# Exploring a minibinder against an HxlR-type helix-turn-helix protein

The binder covers a mostly helical surface of its target, an HTH hxlR-type domain-containing protein. Nonpolar side chains line this patch, with charged residues around them and a short loop to one side. The binder is a 73-residue miniprotein that meets it with two helices.

Target sequence: MTMAESEPMCPERLLLEHVTSRWGTLALIALLDRPHRFGELRREIGSVSEKMLTQTLRTLERDGLVHRDAKPVIPPRVDYSLTALGREAAEQVRDLAHWTERRMAAVERSRGAYDAARV

Starting binder: GPAEREAGRRSHQEAFERKARRVLRAPPEERRRQLSLFRTPFALFAAFSAGEHPDLVPRIRALLADAERRVAQ

In silico complex, binder last:
Amino acid sequence: MTMAESEPMCPERLLLEHVTSRWGTLALIALLDRPHRFGELRREIGSVSEKMLTQTLRTLERDGLVHRDAKPVIPPRVDYSLTALGREAAEQVRDLAHWTERRMAAVERSRGAYDAARV
Amino acid sequence: GPAEREAGRRSHQEAFERKARRVLRAPPEERRRQLSLFRTPFALFAAFSAGEHPDLVPRIRALLADAERRVAQ
Repeated sequence: MTMAESEPMCPERLLLEHVTSRWGTLALIALLDRPHRFGELRREIGSVSEKMLTQTLRTLERDGLVHRDAKPVIPPRVDYSLTALGREAAEQVRDLAHWTERRMAAVERSRGAYDAARV
Repeated sequence: GPAEREAGRRSHQEAFERKARRVLRAPPEERRRQLSLFRTPFALFAAFSAGEHPDLVPRIRALLADAERRVAQ
């Protein structure tokens, strides 16, 4: 089936974009701690719309990073969790975020020196 | 619009206030883990969301500083 007439996709770029996106990073980090229901995840992340979080979770599920567990109960219950591959990705995101937090003072010093030299 | 921006600001603030409370109420052996669960999302918030809510970064940083002092005790 030839439903797409777009240019070839770069699979690695797409994965990188998904796991470093605004909502992708936050979803991965929240799920690294523990599984969440949808509403819990929205509250943990803050300020994400239902539409955006739904789209983010679908994308991560399609990448094999998130598992969606729809419980056969009434009322319906859906839990989201990381796969083993998702845990690997989330740990990389966490480490990068920690690096930025730890090194921001050095970066600010470098930016200041650079800007002062340009006046 | 303005109502959505203010609701977003409040939602972020509440999320971080919950994280701060988890650090402050944690028993000593849990405090470092709970602090990490605050620190990492804050770094990402600062990277992606601070421009939308510039007044929030110093408020949340103050909460983080309080949490860090608790862990250092």

At the outset, binder helix 1 runs along target residues Arg43 to Ser47. Helix 2 lies across the target's Thr25, Leu26, Ile29 and Ala97 and reaches its charged Arg22, Asp33 and Glu101. All structures and binding changes here are computed, not measured. Each candidate is made from, and compared with, the parent sequence, meaning the best design so far.

## Candidate 1: Lys19His

The predicted binding outlook for Lys19His is negative. Lys19, on binder helix 1, forms a salt bridge with target Glu44 and hydrogen bonds to its backbone. With histidine there, the complex cannot be modelled confidently. I suspect this shorter, mostly neutral side chain cannot replace lysine's reach and charge. Lys19 stays.

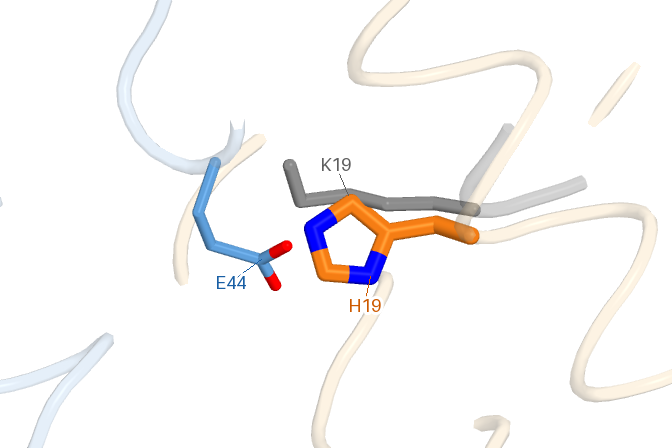
Lys19His beside target Glu44, with the old side chain in gray, the new one in orange and target residues in blue. Here and below, any dashes link polar atoms that lie close in one sampled model; the discussion ignores those that don't recur across predictions.

## Candidate 2: His12Asn

The His12Asn variant is predicted to bind more strongly. His12 on binder helix 1 simply rests against Ser47 in the target loop. Asparagine keeps that contact and hydrogen bonds to both the serine's side chain and its backbone, while binder Ser11 gives up its own bond to that backbone. A smaller residue may fit this loop more comfortably. Asn12 enters the parent sequence.

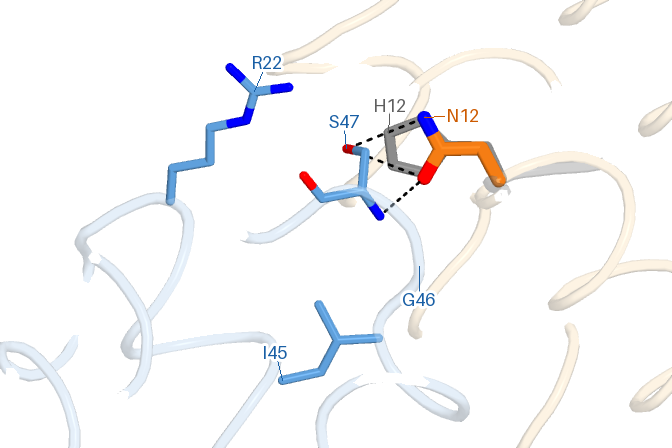
His12Asn with target Arg22, Ile45, Gly46 and Ser47.

## Candidate 3: Ala47Phe

In the Ala47Phe variant, modelled recognition of the target is poorer than in the parent sequence. Neither side chain at this position on binder helix 2 makes a lasting target contact, but binder Leu44 loses touch with target Ala97. The ring may disturb the helix's seating indirectly. Alanine is retained.

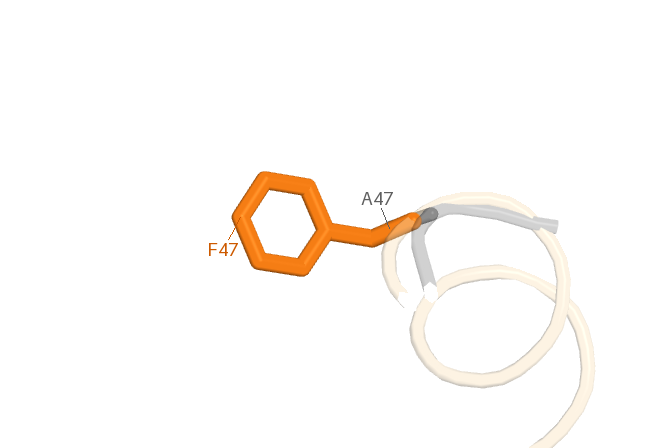
Ala47Phe, with no target residue near enough to be drawn.

## Candidate 4: Ala15Asn

Where Ala15Asn is made, computed affinity slips. Ala15 on binder helix 1 only grazes target Arg43, Glu44 and Gly46. Asparagine gains a hydrogen bond to the backbone of target Ile45, but binder Ser11 comes away from target Gly46, and binder Asn12 loses its bond to the target's Ser47 backbone. The added bulk seems to cost more than the new bond repays, and the swap is dropped.

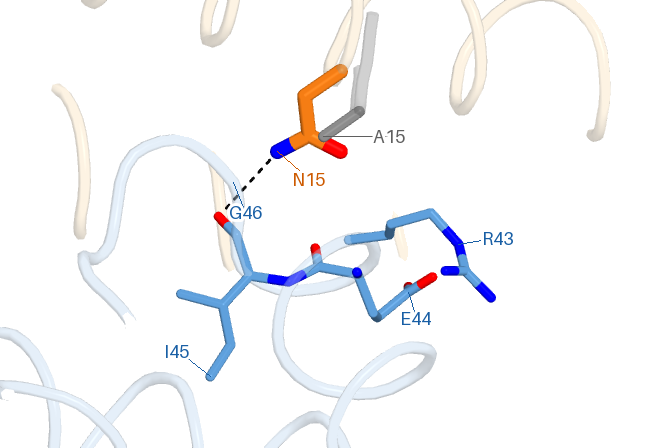
Ala15Asn beside target Arg43, Glu44, Ile45 and Gly46.

## Candidate 5: Asn12Phe and Phe48Asn

I'd call Asn12Phe with Phe48Asn a predicted loser for binding the target. Binder Phe12 lies against target Trp23, Gly46 and Ser47 but cannot make asparagine's hydrogen bonds. On helix 2, Asn48 still touches target Arg22 but no longer Ser21. Binder Ser11 trades contact with target Gly46 for a bond to the Ser47 backbone, and binder Ala43 settles onto target Ala97. Either swap could be responsible, and neither is kept.

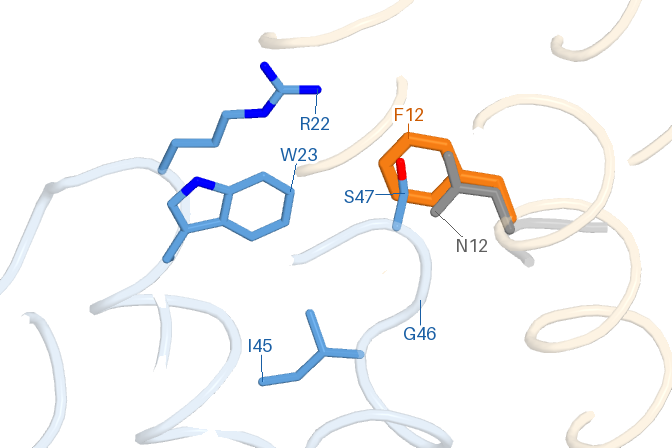
Asn12Phe with nearby target residues, including Trp23, Gly46 and Ser47.

## Candidate 6: Thr40Val

For Thr40Val, the computed binding outlook is unfavorable. Thr40 on binder helix 2 sits against target Ile29 and Arg94 and hydrogen bonds to His98. Valine, nearly the same shape, touches all three but has no hydroxyl. That points to the lost hydrogen bond as the cause. Threonine remains.

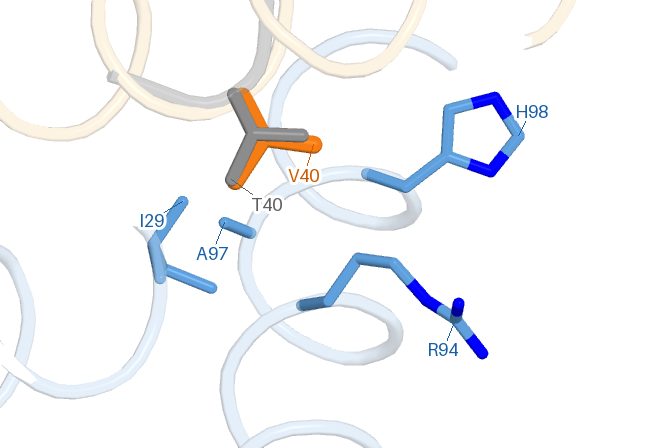
Thr40Val among target Ile29, Arg94, Ala97 and His98.

## Candidate 7: Ala15Lys

The Ala15Lys variant is expected to bind far less strongly. No reliable bound arrangement emerges, so there are no new contacts to read. Since asparagine also does worse here, I infer that binder helix 1 passes too close to target Arg43 through Gly46 to welcome a larger side chain. Ala15 stays.

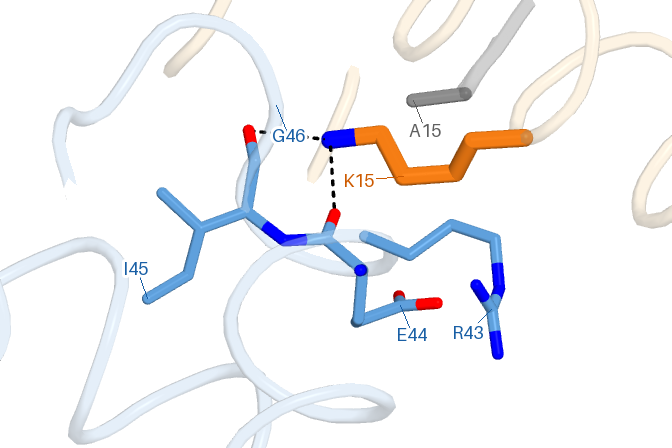
Ala15Lys beside target Arg43, Glu44, Ile45 and Gly46.

## Candidate 8: Lys19His and Phe48Ser

With Lys19His and Phe48Ser together, predicted recognition is far poorer than in the parent sequence. The binder gives up the lysine that pairs with target Glu44 and the ring that covers target Ser21 and Arg22, and its placement becomes uncertain. Lys19His alone is a smaller setback on an earlier parent, so losing the ring probably adds to the damage. Both swaps are discarded.

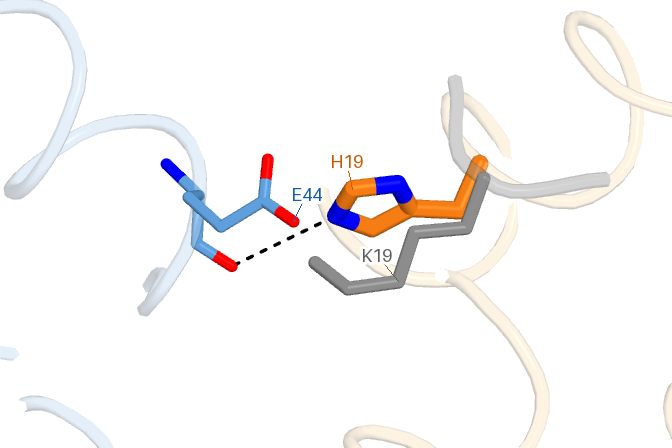
Lys19His near target Glu44.

## Candidate 9: Ser49Met

Where Ser49Met is made, modelled affinity is roughly preserved. Ser49 on binder helix 2 hydrogen bonds to target Arg22. Methionine instead leans on that arginine and the neighboring Trp23, while the backbone of binder Phe48 picks up a bond to the arginine. It looks like an even trade, and the parent sequence keeps serine.

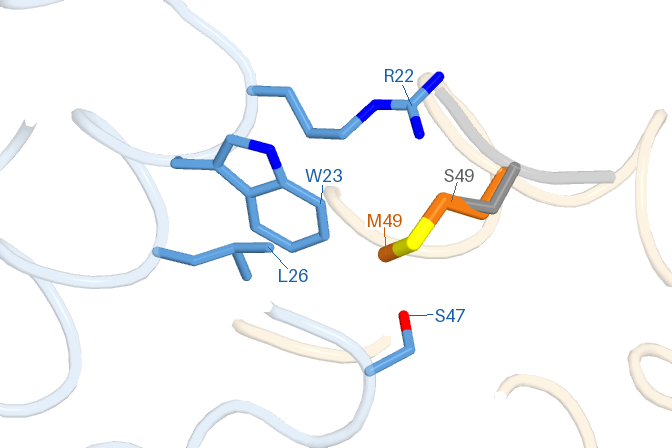
Ser49Met with target Arg22, Trp23, Leu26 and Ser47.

## Candidate 10: Asn12Val

I'd call Asn12Val about neutral for predicted binding. Valine loses asparagine's hydrogen bonds but nestles against target Gly46 and Ser47. Binder Ser11 regains its bond to the Ser47 backbone, while binder Arg18 loses packing against target Arg43. Asparagine's bonds therefore seem replaceable, and its advantage over histidine may owe something to size. Asn12 stays.

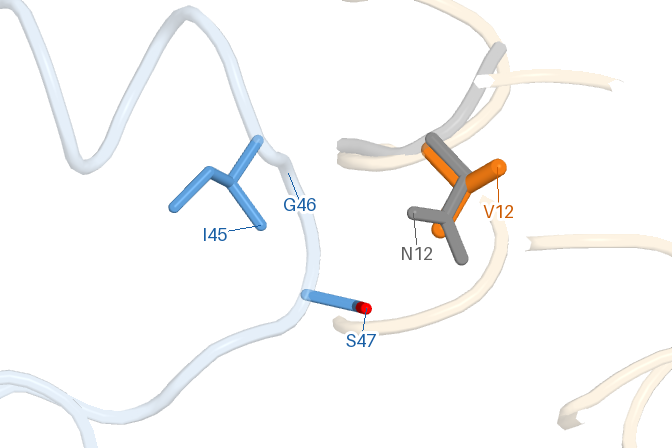
Asn12Val against target Ile45, Gly46 and Ser47.

## Candidate 11: Arg33Gly and Glu52Leu

The predicted binding outlook for Arg33Gly with Glu52Leu is strongly negative. These swaps remove salt bridges at opposite ends of helix 2, from binder Arg33 to target Asp33 and from binder Glu52 to target Arg22. Glycine may also loosen the helix. The resulting complex is too uncertain to inspect, and I cannot divide the blame. Neither swap goes forward.

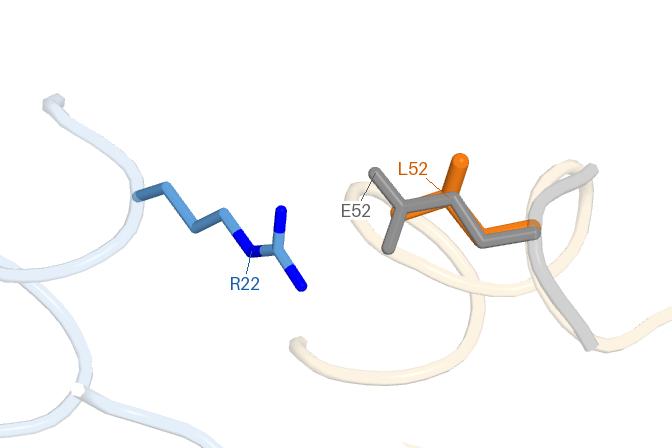
Glu52Leu beside target Arg22.

## Candidate 12: Lys19Gly and Arg33Ala

The variant carrying Lys19Gly and Arg33Ala is predicted to bind much more weakly. Each binder helix loses a salt bridge, helix 1 to target Glu44 and helix 2 to target Asp33, and no dependable placement remains. This suggests that charge pairing helps position the binder, though neither swap is tested alone. The parent sequence stands.

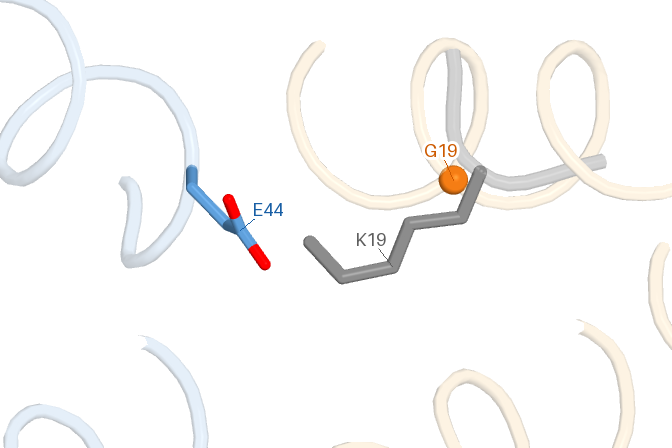
Lys19Gly beside target Glu44.

## Candidate 13: Ser11Ala and Ala43Val

With Ser11Ala and Ala43Val, computed recognition improves over the parent sequence. On binder helix 1, Ala11 touches target Gly46 as serine does. On helix 2, Ala43 scarcely reaches target Ala97, whereas valine presses against both Ala97 and Glu101. Fuller packing is a plausible explanation, but alanine's greater helix propensity at position 11 could contribute too. Both swaps are carried forward.

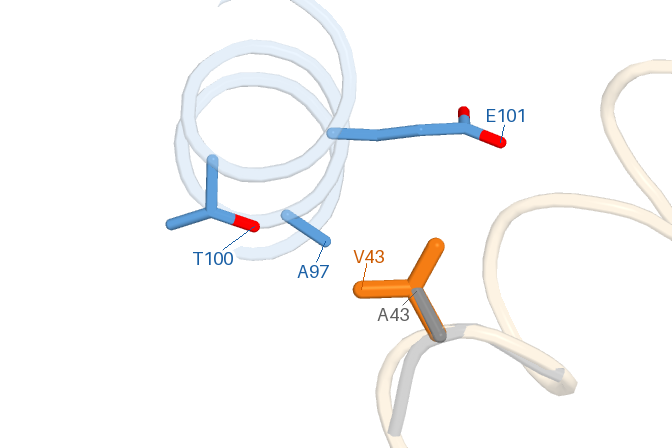
Ala43Val facing target Ala97, Thr100 and Glu101.

## Candidate 14: Ala11Ile and Leu44Glu

Where Ala11Ile and Leu44Glu are made, predicted affinity falls sharply. Binder Ile11 still meets target Gly46. Leu44 on helix 2 contacts target Thr25, Leu26 and Ala97, of which glutamate keeps only Leu26. Other contacts shift: binder Gln34 and Leu37 gain partners, Thr40 exchanges target Arg94 for Ala97, and binder Phe48 leaves target Ser21. I suspect the cost of putting a charge into a nonpolar patch, although Ile11 cannot be cleared. Both are dropped.

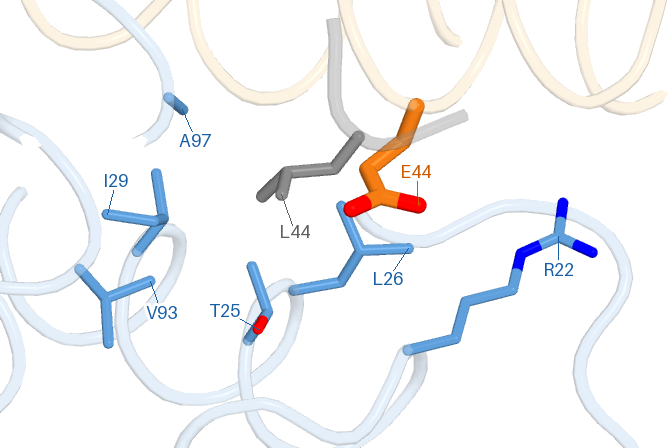
Leu44Glu amid target residues including Thr25, Leu26, Ile29 and Ala97.

## Candidate 15: Ala46Lys

I'd call Ala46Lys a predicted winner for binding the target. Neither residue at this position on binder helix 2 contacts the target consistently, so direct contacts do not explain the gain. Binder Arg39 and Leu44 actually lose packing against target Glu101 and Ala97, respectively. However, binder Glu68 no longer sits close to target Glu101, which may relieve repulsion. Lys46 joins the parent sequence.

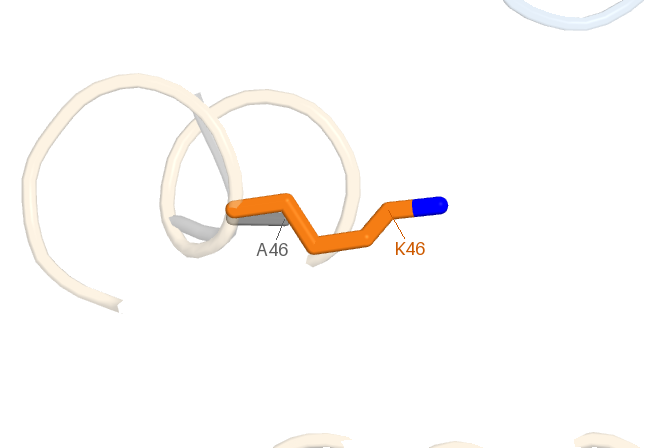
Ala46Lys, with no target residue close enough to show.

## Candidate 16: Pro41Ser and Phe48Trp

For Pro41Ser with Phe48Trp, the modelled binding outlook is positive. Both lie on binder helix 2. Tryptophan preserves the ring's contacts with target Ser21 and Arg22 and adds a hydrogen bond to Thr25, which phenylalanine's side chain cannot offer. Serine touches target Ile29 more lightly than proline does, but may let the helix relax.

Elsewhere, binder Gln34 hydrogen bonds to target Asp33 and binder Leu37 reaches target Leu32, although binder Arg22 now approaches the like charge of target Arg34. The two swaps cannot be credited separately, and both are kept.

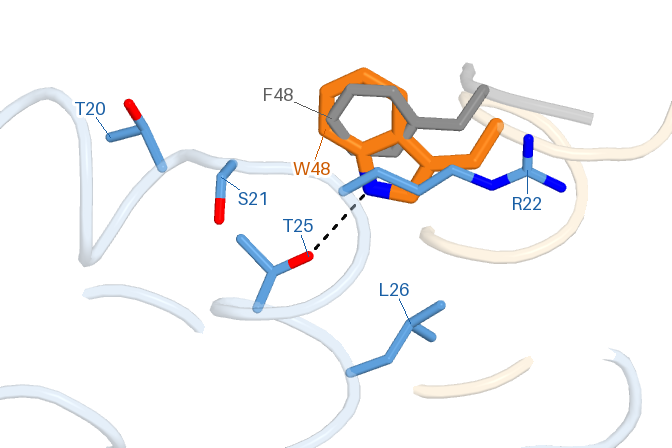
Phe48Trp with target Thr20, Ser21, Arg22, Thr25 and Leu26.

## What this target wants from a binder

Candidate 16 is the best design overall, with predicted binding far better than at the start. It carries Ser11Ala, His12Asn, Pro41Ser, Ala43Val, Ala46Lys and Phe48Trp.

Final binder: GPAEREAGRRANQEAFERKARRVLRAPPEERRRQLSLFRTSFVLFKAWSAGEHPDLVPRIRALLADAERRVAQ

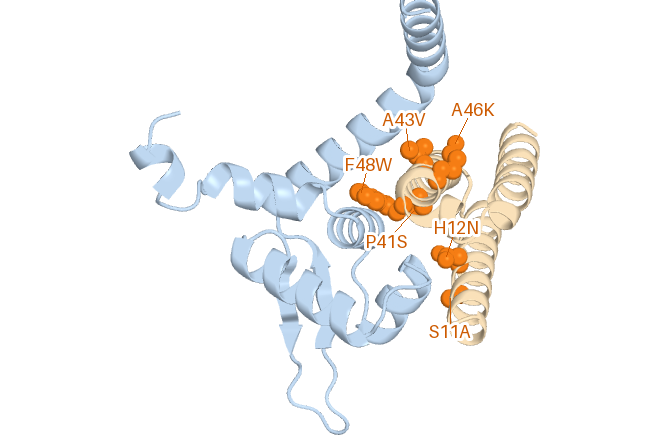
The final complex, with the target in pale blue, the binder in pale orange and side chains that differ from the start as orange spheres.

The predictions favor a largely nonpolar face on binder helix 2, with Leu44 over target Thr25, Leu26 and Ile29, flanked by binder Leu37 and Val43. Side chains that both pack and hydrogen bond appear to suit this face too: binder Thr40 at target His98, and binder Trp48 at target Thr25. Lysine is favored at binder position 46 despite making no steady contact, and position 49 accepts serine or methionine. Support for binder Ala11, Ser41, Val43 and Trp48 comes only from paired swaps.

Against the target loop, the predictions favor compact residues on helix 1, with alanine at 15 and asparagine or valine at 12. Around the edge they favor keeping complementary charges: binder Lys19 with target Glu44 and, on the evidence of paired swaps, binder Arg33 with target Asp33 and binder Glu52 with target Arg22. They argue against stripping those salt bridges, adding bulk at binder positions 15 or 47, removing the hydroxyl at 40 and, probably, placing a small polar residue at 48 or a negative charge at 44.